# Reading a nanobody interface, one substitution at a time

The target is the PTS lactose/cellobiose transporter subunit IIA from Clostridia, and the binder is a nanobody.

Target sequence: MAVENNMDDEIDQVSAEAMQIIMSAGDARVSCNDALKAIAEGNVESARELIKKAEGQIAEAHHVQTDAIQGSIGGETQAYSLLFAHAQDTLMTVYSEIHMTKQLLLIFEGYEQRIRTLEEKIAK

Starting nanobody, the first parent sequence, numbered sequentially like the target: QVQLQESGGGLVQAGGSLRLSCVASGRIDDDYLLVWFRQAPGKERKFVAAILDGAPYYAESVKGRFTISRDNAKNTVHLQMNSLKPEDTAVYYCHSSDLSTYNQYWGKGTQVTVSS

Co-folded model of the target and the binder:
């Protein structure tokens, strides 16, 4: 009875934590997509700020995930929550997208420098 | 591409009931997580209820008072809100997450006001 009630409360709390992870990761993804738009417009400073924002938002989501795993979870019931599995997958997906966006900015800057050098040569 | 539209909000007295609806314009199937969030003035958005593959999930503050359900034929998710309290006053947002692509979609929200 008491153990069963504690597990039900832990499932409800894990669901709320999973939804918080999903929401924070979603916000990070919006910031990351905005950074990609800034790169496409050539606005490198805006892109850097938006990547930094996305990193902060995803770190918040990861912090909630770490707390859920380490301290407040009732073991086995946590292991098969579909909501938590979706939250972890969303978190890892957005992490990967942010990493790729950082690489795209580096690639963009590299080509911009080569183009500027060529333009300067043509102008002379 | 999924667009979500909420309806059913309004002003209601404490102890009353409201039924919110969220209609999706694009296809939503069993692979979609459907969620209601709410945001009170000056506060962060908070989870209210979710449904995935027929299984409902509730925030502790609404458990026993709210019921989430899905009508697949109408591409609609519902939130039946009973025994409403002034602290339930918020803008209620419909949210959808695609489990295969992880794309997330938000509605524009519907206002629920519970007078004491």
């Amino acid at each position: 009875m008491a153990v069963e009630n504690n597990m039900d409360d832990e499932i409800d709390q894990v669901s709320a934590e999973a939804m918080q992870i999903i929401m924070s990761a979603g916000d990070a993804r919006v910031s990351c997509n905005d950074a990609l738009k800034a790169i496409a417009e050539g606005n490198v400073e805006s892109a850097r700020e938006l990547i930094k924002k996305a990193e902060g938002q995803i770190a918040e989501a990861h912090h909630v995930q770490t707390d859920a795993i380490q301290g407040s979870i009732g073991g086995e019931t946590q292991a098969y929550s579909l909501l938590f599995a979706h939250a972890q997958d969303t978190l890892m997906t957005v992490y990967s997208e942010i990493h790729m966006t950082k690489q795209l900015l580096l690639i963009f800057e590299g080509y911009e420098q080569r183009i500027r050098t060529l333009e300067e040569k043509i102008a002379k | 591409q999924v667009q979500l539209q909420e309806s059913g909000g309004g002003l209601v007295q404490a102890g009353g009931s409201l039924r919110l609806s969220c209609v999706a314009s694009g296809r939503i199937d069993d692979d979609y997580l459907l969620v209601w969030f709410r945001q009170a003035p000056g506060k962060e958005r908070k989870f209210v209820a979710a449904i995935l593959d027929g299984a409902p999930y509730y925030a502790e503050s609404v458990k026993g008072r709210f019921t989430i359900s899905r009508d697949n034929a109408k591409n609609t998710v519902h939130l039946q809100m009973n025994s409403l309290k002034p602290e339930d006053t918020a803008v209620y947002y419909c949210h959808s997450s695609d489990l295969s692509t992880y794309n997330q979609y938000w509605g524009k929200g519907t206002q629920v006001t519970v007078s004491s």

Everything below, structures and changes in binding alike, is computed by a model; none of it is measured.

## CDR2 and CDR3 around H86

The first design carries L52I and S97G. In the parent sequence, the binder's L52, in CDR2, lies against the target's L82. S97, in CDR3, hydrogen-bonds to the target's H86 and rests on it. Say whether L52I with S97G is predicted to hurt or help the binder's binding to the target.

Prediction: Hurts, by a large margin. The model no longer places the binder with confidence, so no new contacts can be read. A likely factor is that glycine has no side chain to offer H86, though L52I changes at the same time. The parent sequence stays.

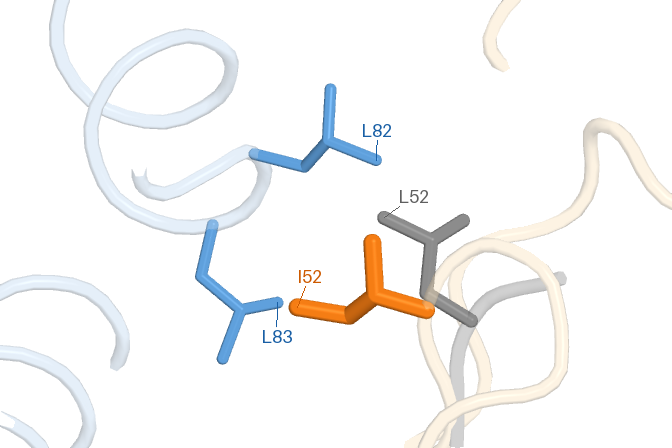
L52I, with the old side chain in gray, the new one in orange and the target's L82 and L83 in blue, laid onto the earlier design's pose. In every panel, a dashed line is a polar contact in that particular model; the text counts only contacts that most of the models share.

The next design pairs L52I with L99P. L52 again starts against L82, while L99, in CDR3, rests on H86. Do these substitutions bring about stronger predicted binding than that of the parent sequence?

Prediction: No, binding weakens greatly. Once more there is no reliable placement to inspect. Proline is rigid and may not suit the loop at 99, but the pair is not separated. The parent sequence is unchanged.

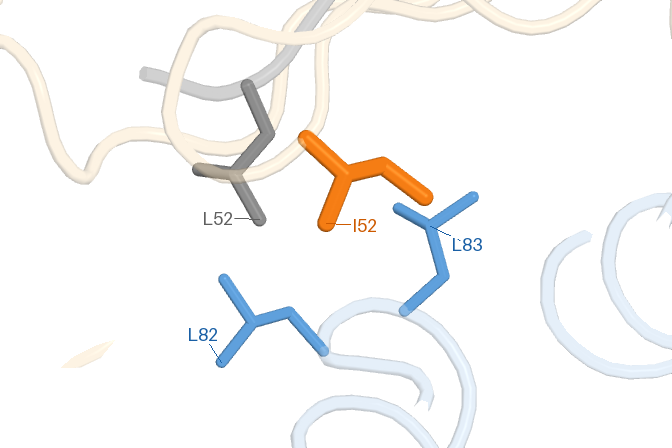
L52I near the target's L82 and L83, laid onto the earlier design's pose.

Now L99H joins Q104F, both in CDR3. L99 rests on H86. The side chain of Q104 hydrogen-bonds to the backbone of the target's I22 and also covers that residue. Is this design expected to increase the affinity of the binder for the target?

Prediction: No; a large decrease is expected. The variant's pose is too uncertain to show what H99 and F104 touch. One plausible cost is that phenylalanine cannot replace the hydrogen bond made by the glutamine side chain. The parent sequence is kept.

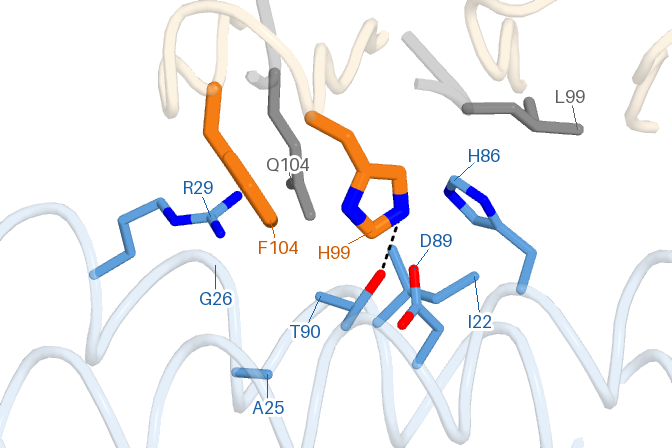
L99H and Q104F, drawn with target residues including I22, R29, H86 and D89.

## Position 57 and the R29–D89 corner

This design has three substitutions: Y57Q in CDR2, and T101S and Y102K in CDR3. Y57 lies against the target's S15 and L83. T101 only comes near R29. Y102 hydrogen-bonds to R29 through its backbone, and its ring covers H86, D89, T90 and T93. Is the variant predicted to bind the target more tightly than the parent sequence does?

Prediction: No, far less tightly. The model loses its confident placement. Two aromatic rings disappear together, and K102 brings a positive charge close to the positive R29, which probably does not help. The parent sequence remains in place.

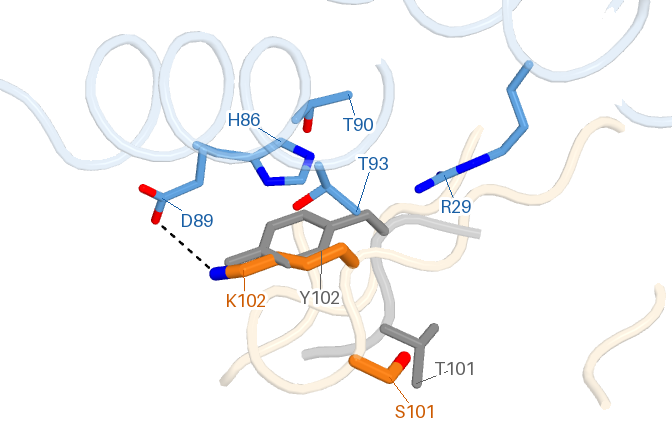
T101S and Y102K beside the target's R29, H86, D89, T90 and T93.

The next design combines Y57F with S97D. Y57 touches S15 and L83; S97 hydrogen-bonds to H86 and rests on it. Say whether the pair is predicted to hurt or help binding.

Prediction: Helps. F57 still meets S15 and L83 and now also reaches A79 and Y80. D97 keeps both kinds of contact with H86. Elsewhere, A50 gains M19, while F37 loses M19, Y102 loses T93 and N103 loses its hydrogen bond to R29. Perhaps the less polar ring suits the surface around A79, and a negative charge suits a histidine; the design does not say which matters more. F57 and D97 are carried forward into the new parent sequence.

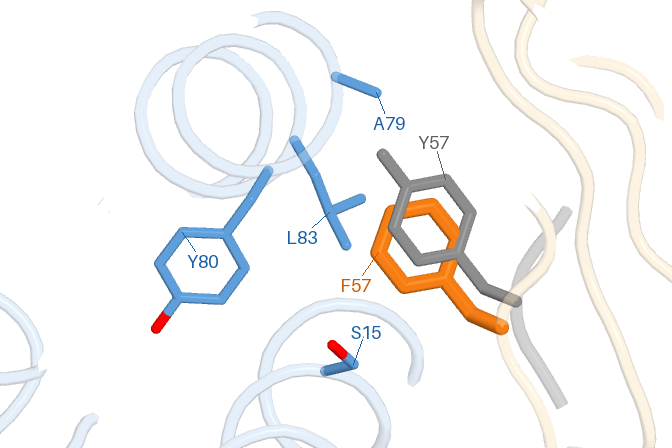
Y57F among the target's S15, A79, Y80 and L83.

Here F57Y comes with Y102S. F57 touches S15, A79, Y80 and L83. Y102 makes its backbone hydrogen bond to R29, hydrogen-bonds to D89, and covers H86, D89 and T90. Does this design bring about stronger predicted binding than that of the parent sequence?

Prediction: No, binding weakens. Y57 falls back to S15 and L83, and S102 keeps only the backbone hydrogen bond to R29. A50 also loses M19. The small serine probably leaves much of the corner uncovered, although the change at 57 may contribute. The parent sequence keeps F57 and Y102.

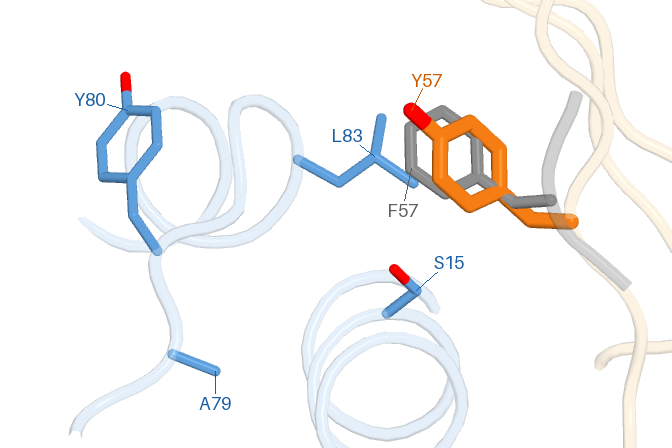
F57Y among the target's S15, A79, Y80 and L83.

The next design makes F57N and L99D. F57 has the four contacts just described, and L99 now touches both L82 and H86. Is it expected to increase the affinity of the binder for the target?

Prediction: No; a large decrease is expected. No trustworthy pose emerges. Both substitutions swap a greasy side chain for a polar or charged one, a poor match for residues such as L82 and L83. Neither can be blamed alone. The parent sequence stands.

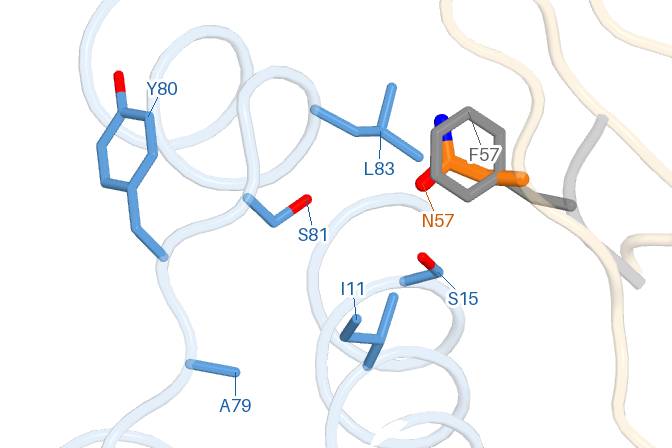
F57N near target residues including I11, S15, Y80 and L83.

Now L52M is paired with Y102R. L52 touches L82 and L83, while Y102 holds the corner formed by R29, H86, D89 and T90. Is the variant predicted to bind the target more tightly than the parent sequence does?

Prediction: No, far less tightly. This time the new contacts are visible. M52 keeps both leucines and adds A79. R102 keeps the backbone hydrogen bond to R29 and forms a salt bridge with D89, but no longer covers H86 or T90. One reading is that this salt bridge does not make up for the lost aromatic ring, with R29's like charge nearby. The parent sequence is not replaced.

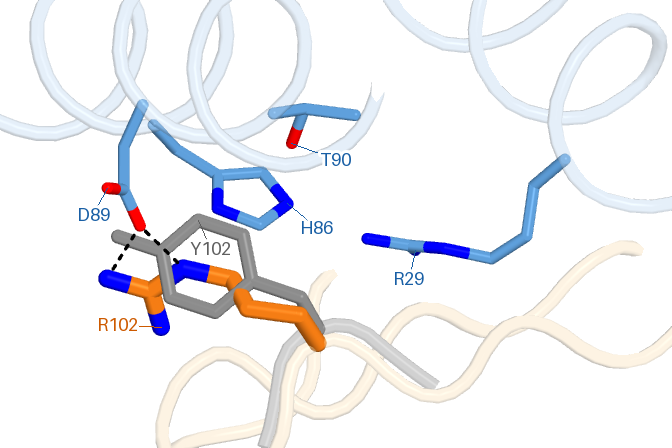
Y102R beside the target's R29, H86, D89 and T90.

## The edges of CDR2 and CDR3

This design carries Y58V, in CDR2, and H95D, in CDR3. Y58 merely comes near the target's D12, and H95 near I22. Say whether the two substitutions are predicted to hurt or help binding.

Prediction: Hurts, by a large margin. The variant has no dependable placement, and the slight contacts of the old residues do not explain so large a loss. The parent sequence is retained.

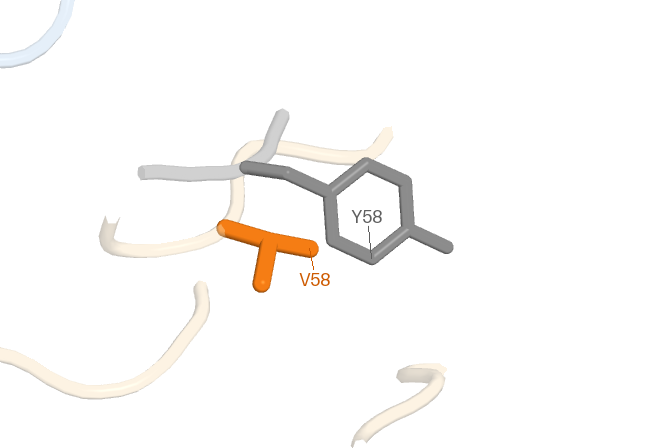
Y58V, with no target residue close enough to be drawn.

The next design turns two positions into leucine: F57L and D97L. F57 touches S15, A79, Y80 and L83; D97 hydrogen-bonds to H86 and rests on it. Does this bring about stronger predicted binding than that of the parent sequence?

Prediction: No, binding weakens greatly, and the pose becomes unreliable. Leucine is greasy but not aromatic, and at 97 it cannot hydrogen-bond to H86 through its side chain. Either loss, or both, could matter. The parent sequence stays.

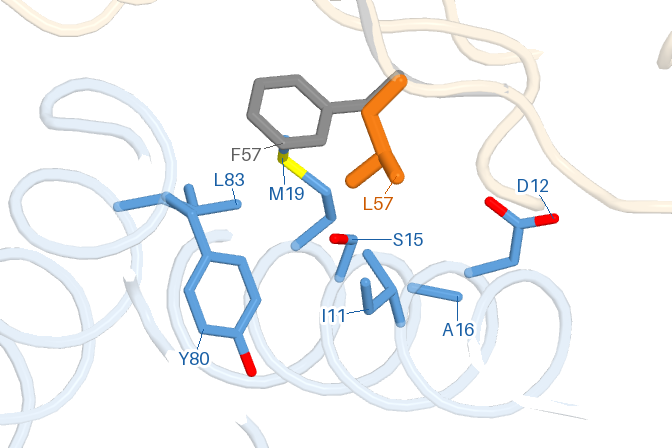
F57L near target residues including S15, M19, Y80 and L83, laid onto the earlier design's pose.

Now A50V and P56T appear together in CDR2. A50 lies against M19, while P56 has no steady contact with the target. Is this design expected to increase the affinity of the binder for the target?

Prediction: Yes, an increase is expected. V50 still rests on M19, and T56 only comes near D12 and E76. Nearby, F37 regains M19, F57 reaches I11, and the backbone of F47 hydrogen-bonds to Q20; E60 no longer sits close to the like-charged D12. Valine's larger side chain may fill the space by M19 better, but P56T is not ruled out as a contributor. V50 and T56 join the parent sequence.

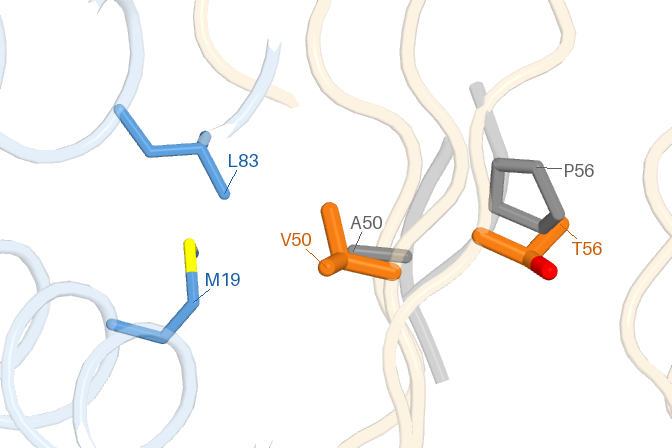
A50V and P56T, with the target's M19 and L83.

The next design holds F57E, D97Y and D98L. F57 now touches I11, S15, A79, Y80 and L83. D97 hydrogen-bonds to H86 and rests on it, while D98 only comes near that histidine. Is the variant predicted to bind the target more tightly than the parent sequence does?

Prediction: No, far less tightly. There is no confident arrangement to examine. A charged glutamate is probably a poor fit for the largely greasy patch under position 57, but three changes arrive at once. The parent sequence is kept.

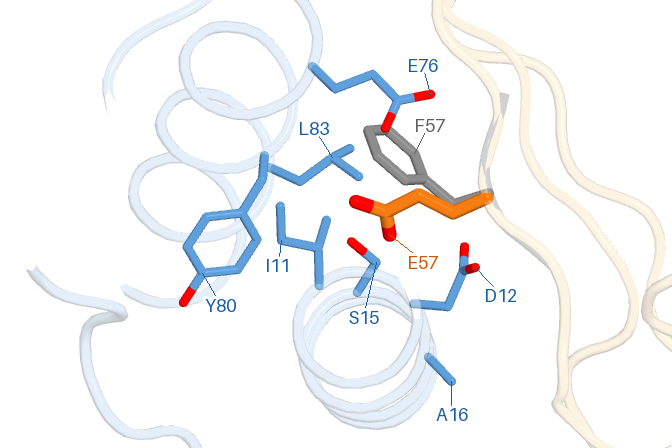
F57E near target residues including I11, D12, E76, Y80 and L83, laid onto the earlier design's pose.

Here come V50Y, A55W and L99N. V50 lies against M19, A55 comes near A79, and L99 rests on H86. Say whether this design is predicted to hurt or help binding.

Prediction: Hurts, by a large margin, with the placement again lost. Large rings at 50 and 55 may crowd a surface that previously met small side chains, and L99N also removes a greasy one. Their shares cannot be told apart. The parent sequence is unchanged.

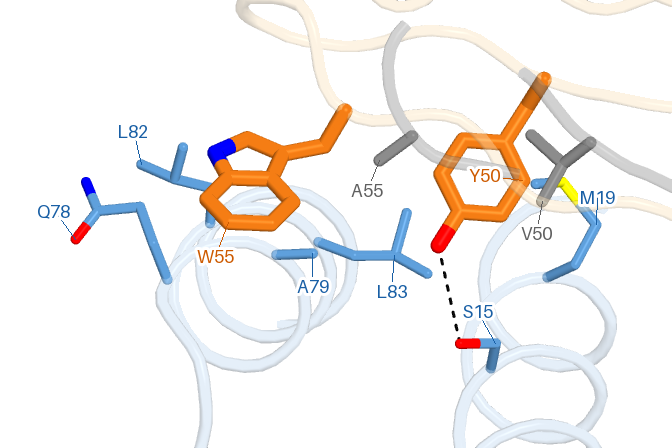
V50Y and A55W near target residues including S15, M19, A79 and L83.

## CDR1 and the surface around M19

This design changes D31N and V35A in CDR1 and N103D in CDR3. D31 and N103 have no steady contact with the target; V35 lies against M19. Does it bring about stronger predicted binding than that of the parent sequence?

Prediction: Yes, stronger binding results. N31 still touches nothing steadily, A35 only comes near M19, and L33 loses L83. D103 now approaches R29, and that pairing of opposite charges may help, though the contacts do not settle which substitution matters. All three pass into the new parent sequence.

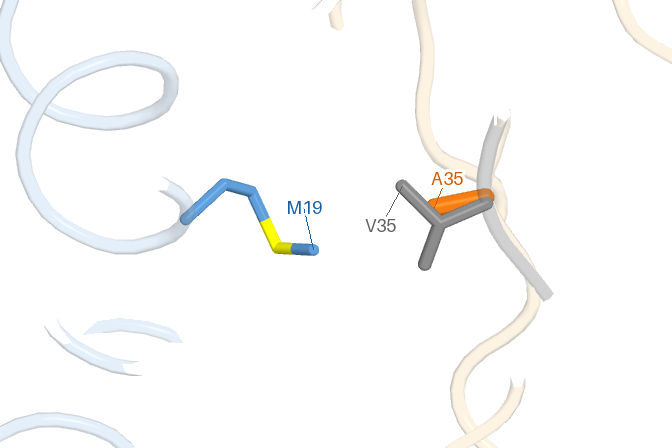
V35A beside the target's M19.

The next design makes L33G in CDR1 and D97E in CDR3. L33 lies against M19, and D97 hydrogen-bonds to H86 and rests on it. Is it expected to increase the affinity of the binder for the target?

Prediction: No; a decrease is expected. G33 touches nothing steadily. E97 keeps H86 and adds a hydrogen bond to T90, D103 forms a salt bridge with R29, and T101 gains a backbone hydrogen bond to R29, yet Y102 loses its hydrogen bond to D89. The missing leucine side chain at M19 is a likely cost, but D97E is not cleared. The parent sequence remains.

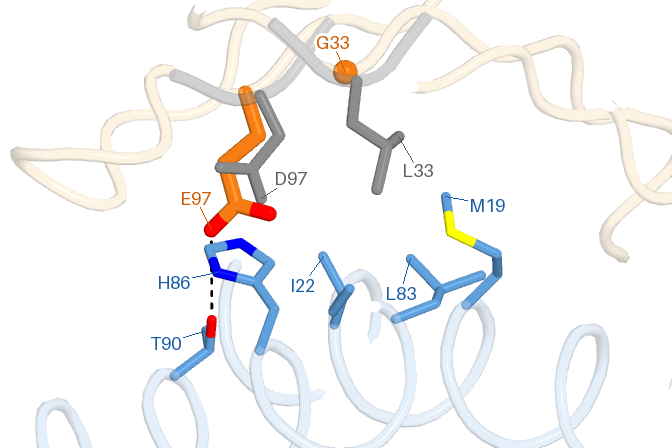
L33G and D97E, with the target's M19, I22, L83, H86 and T90.

Now A35V and V50A come together. A35 only approaches M19, while V50 rests on it. Is the variant predicted to bind the target more tightly than the parent sequence does?

Prediction: No, less tightly. V35 and A50 both touch M19, and L33 regains L83, but the backbone hydrogen bond from Y58 to D12 disappears. The added contacts do not explain the loss; a changed fit around M19 is only a possibility. The parent sequence keeps A35 and V50.

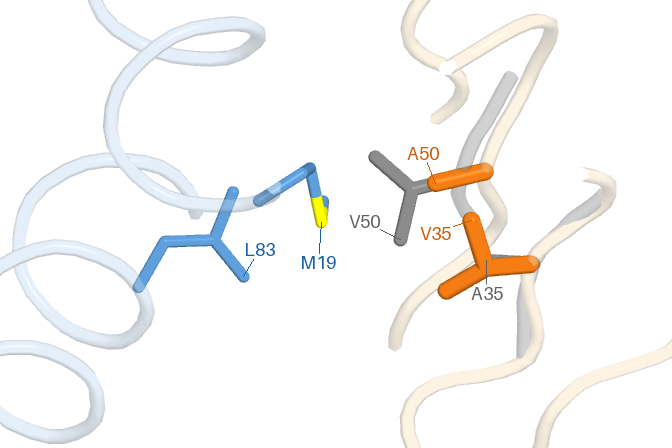
A35V and V50A beside the target's M19 and L83.

The next design has V50T, L52M and D98L. V50 rests on M19, L52 touches L82 and L83, and D98 only comes near H86. Say whether it is predicted to hurt or help binding.

Prediction: Neither. T50 keeps M19, M52 keeps both leucines and adds A79, and L98 still only approaches H86. D103 gains a salt bridge with R29, while Y102 loses its hydrogen bond to D89. Threonine and valine are similar in size, which may be why the first change is tolerated. The parent sequence stays.

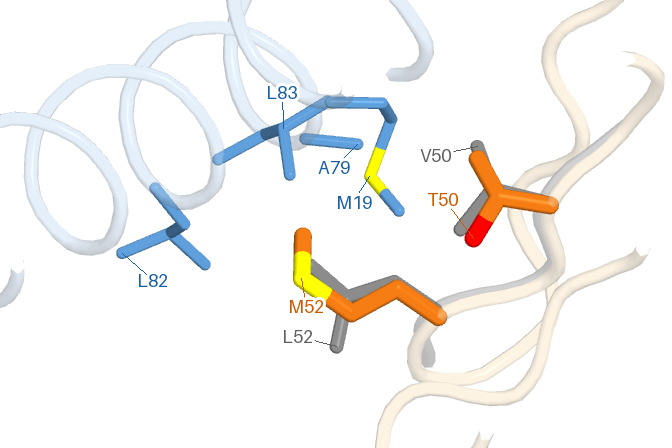
V50T and L52M among the target's M19, A79, L82 and L83.

## The whole interface

The best design overall is therefore the current parent sequence, which differs from the start by D31N, V35A, A50V, P56T, Y57F, S97D and N103D. It is predicted to bind far better than the start, and its modelled interface is moderately confident.

Final nanobody: QVQLQESGGGLVQAGGSLRLSCVASGRIDDNYLLAWFRQAPGKERKFVAVILDGATFYAESVKGRFTISRDNAKNTVHLQMNSLKPEDTAVYYCHSDDLSTYDQYWGKGTQVTVSS

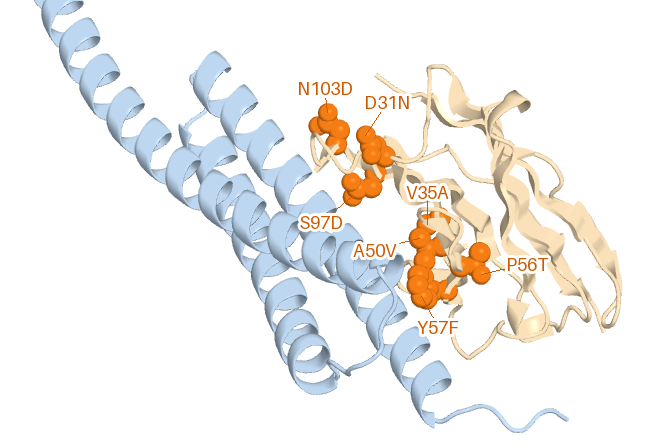
The whole final complex, target pale blue and binder pale orange, with the side chains that differ from the start shown as orange spheres.

## What this target wants from a binder

The predictions favor a greasy surface around the target's M19: L33, F37, F47 and a mid-sized residue at 50. Valine is in the best design and threonine is tolerated, whereas tyrosine appears only in a design that fails badly in the model. Position 57 favors an aromatic ring, with phenylalanine apparently ahead of tyrosine. Leucine, glutamine, asparagine and glutamate there all accompany large predicted losses, though never alone.

Beside H86, the predictions favor aspartate at 97 and leucine at 99. Every replacement tried at 99 comes with a large loss, always in company. At 52, leucine is a sound choice; methionine is tolerated in one design, so it is unlikely to explain the large loss seen with Y102R. In the R29–D89 corner, tyrosine at 102 is favored over serine, lysine or arginine, and aspartate at 103 looks compatible with R29. Q104 is best kept for its hydrogen bond to I22's backbone, a lesson resting on one paired change.

R45 and K63 form salt bridges with D27 and D12 and are never varied, so keeping them is sensible but untested. What to avoid, on these predictions, is polar or charged residues at 57 and 99, added positive charge at 102, and judging a design by its contacts alone: some designs gain contacts and are still predicted to bind less well.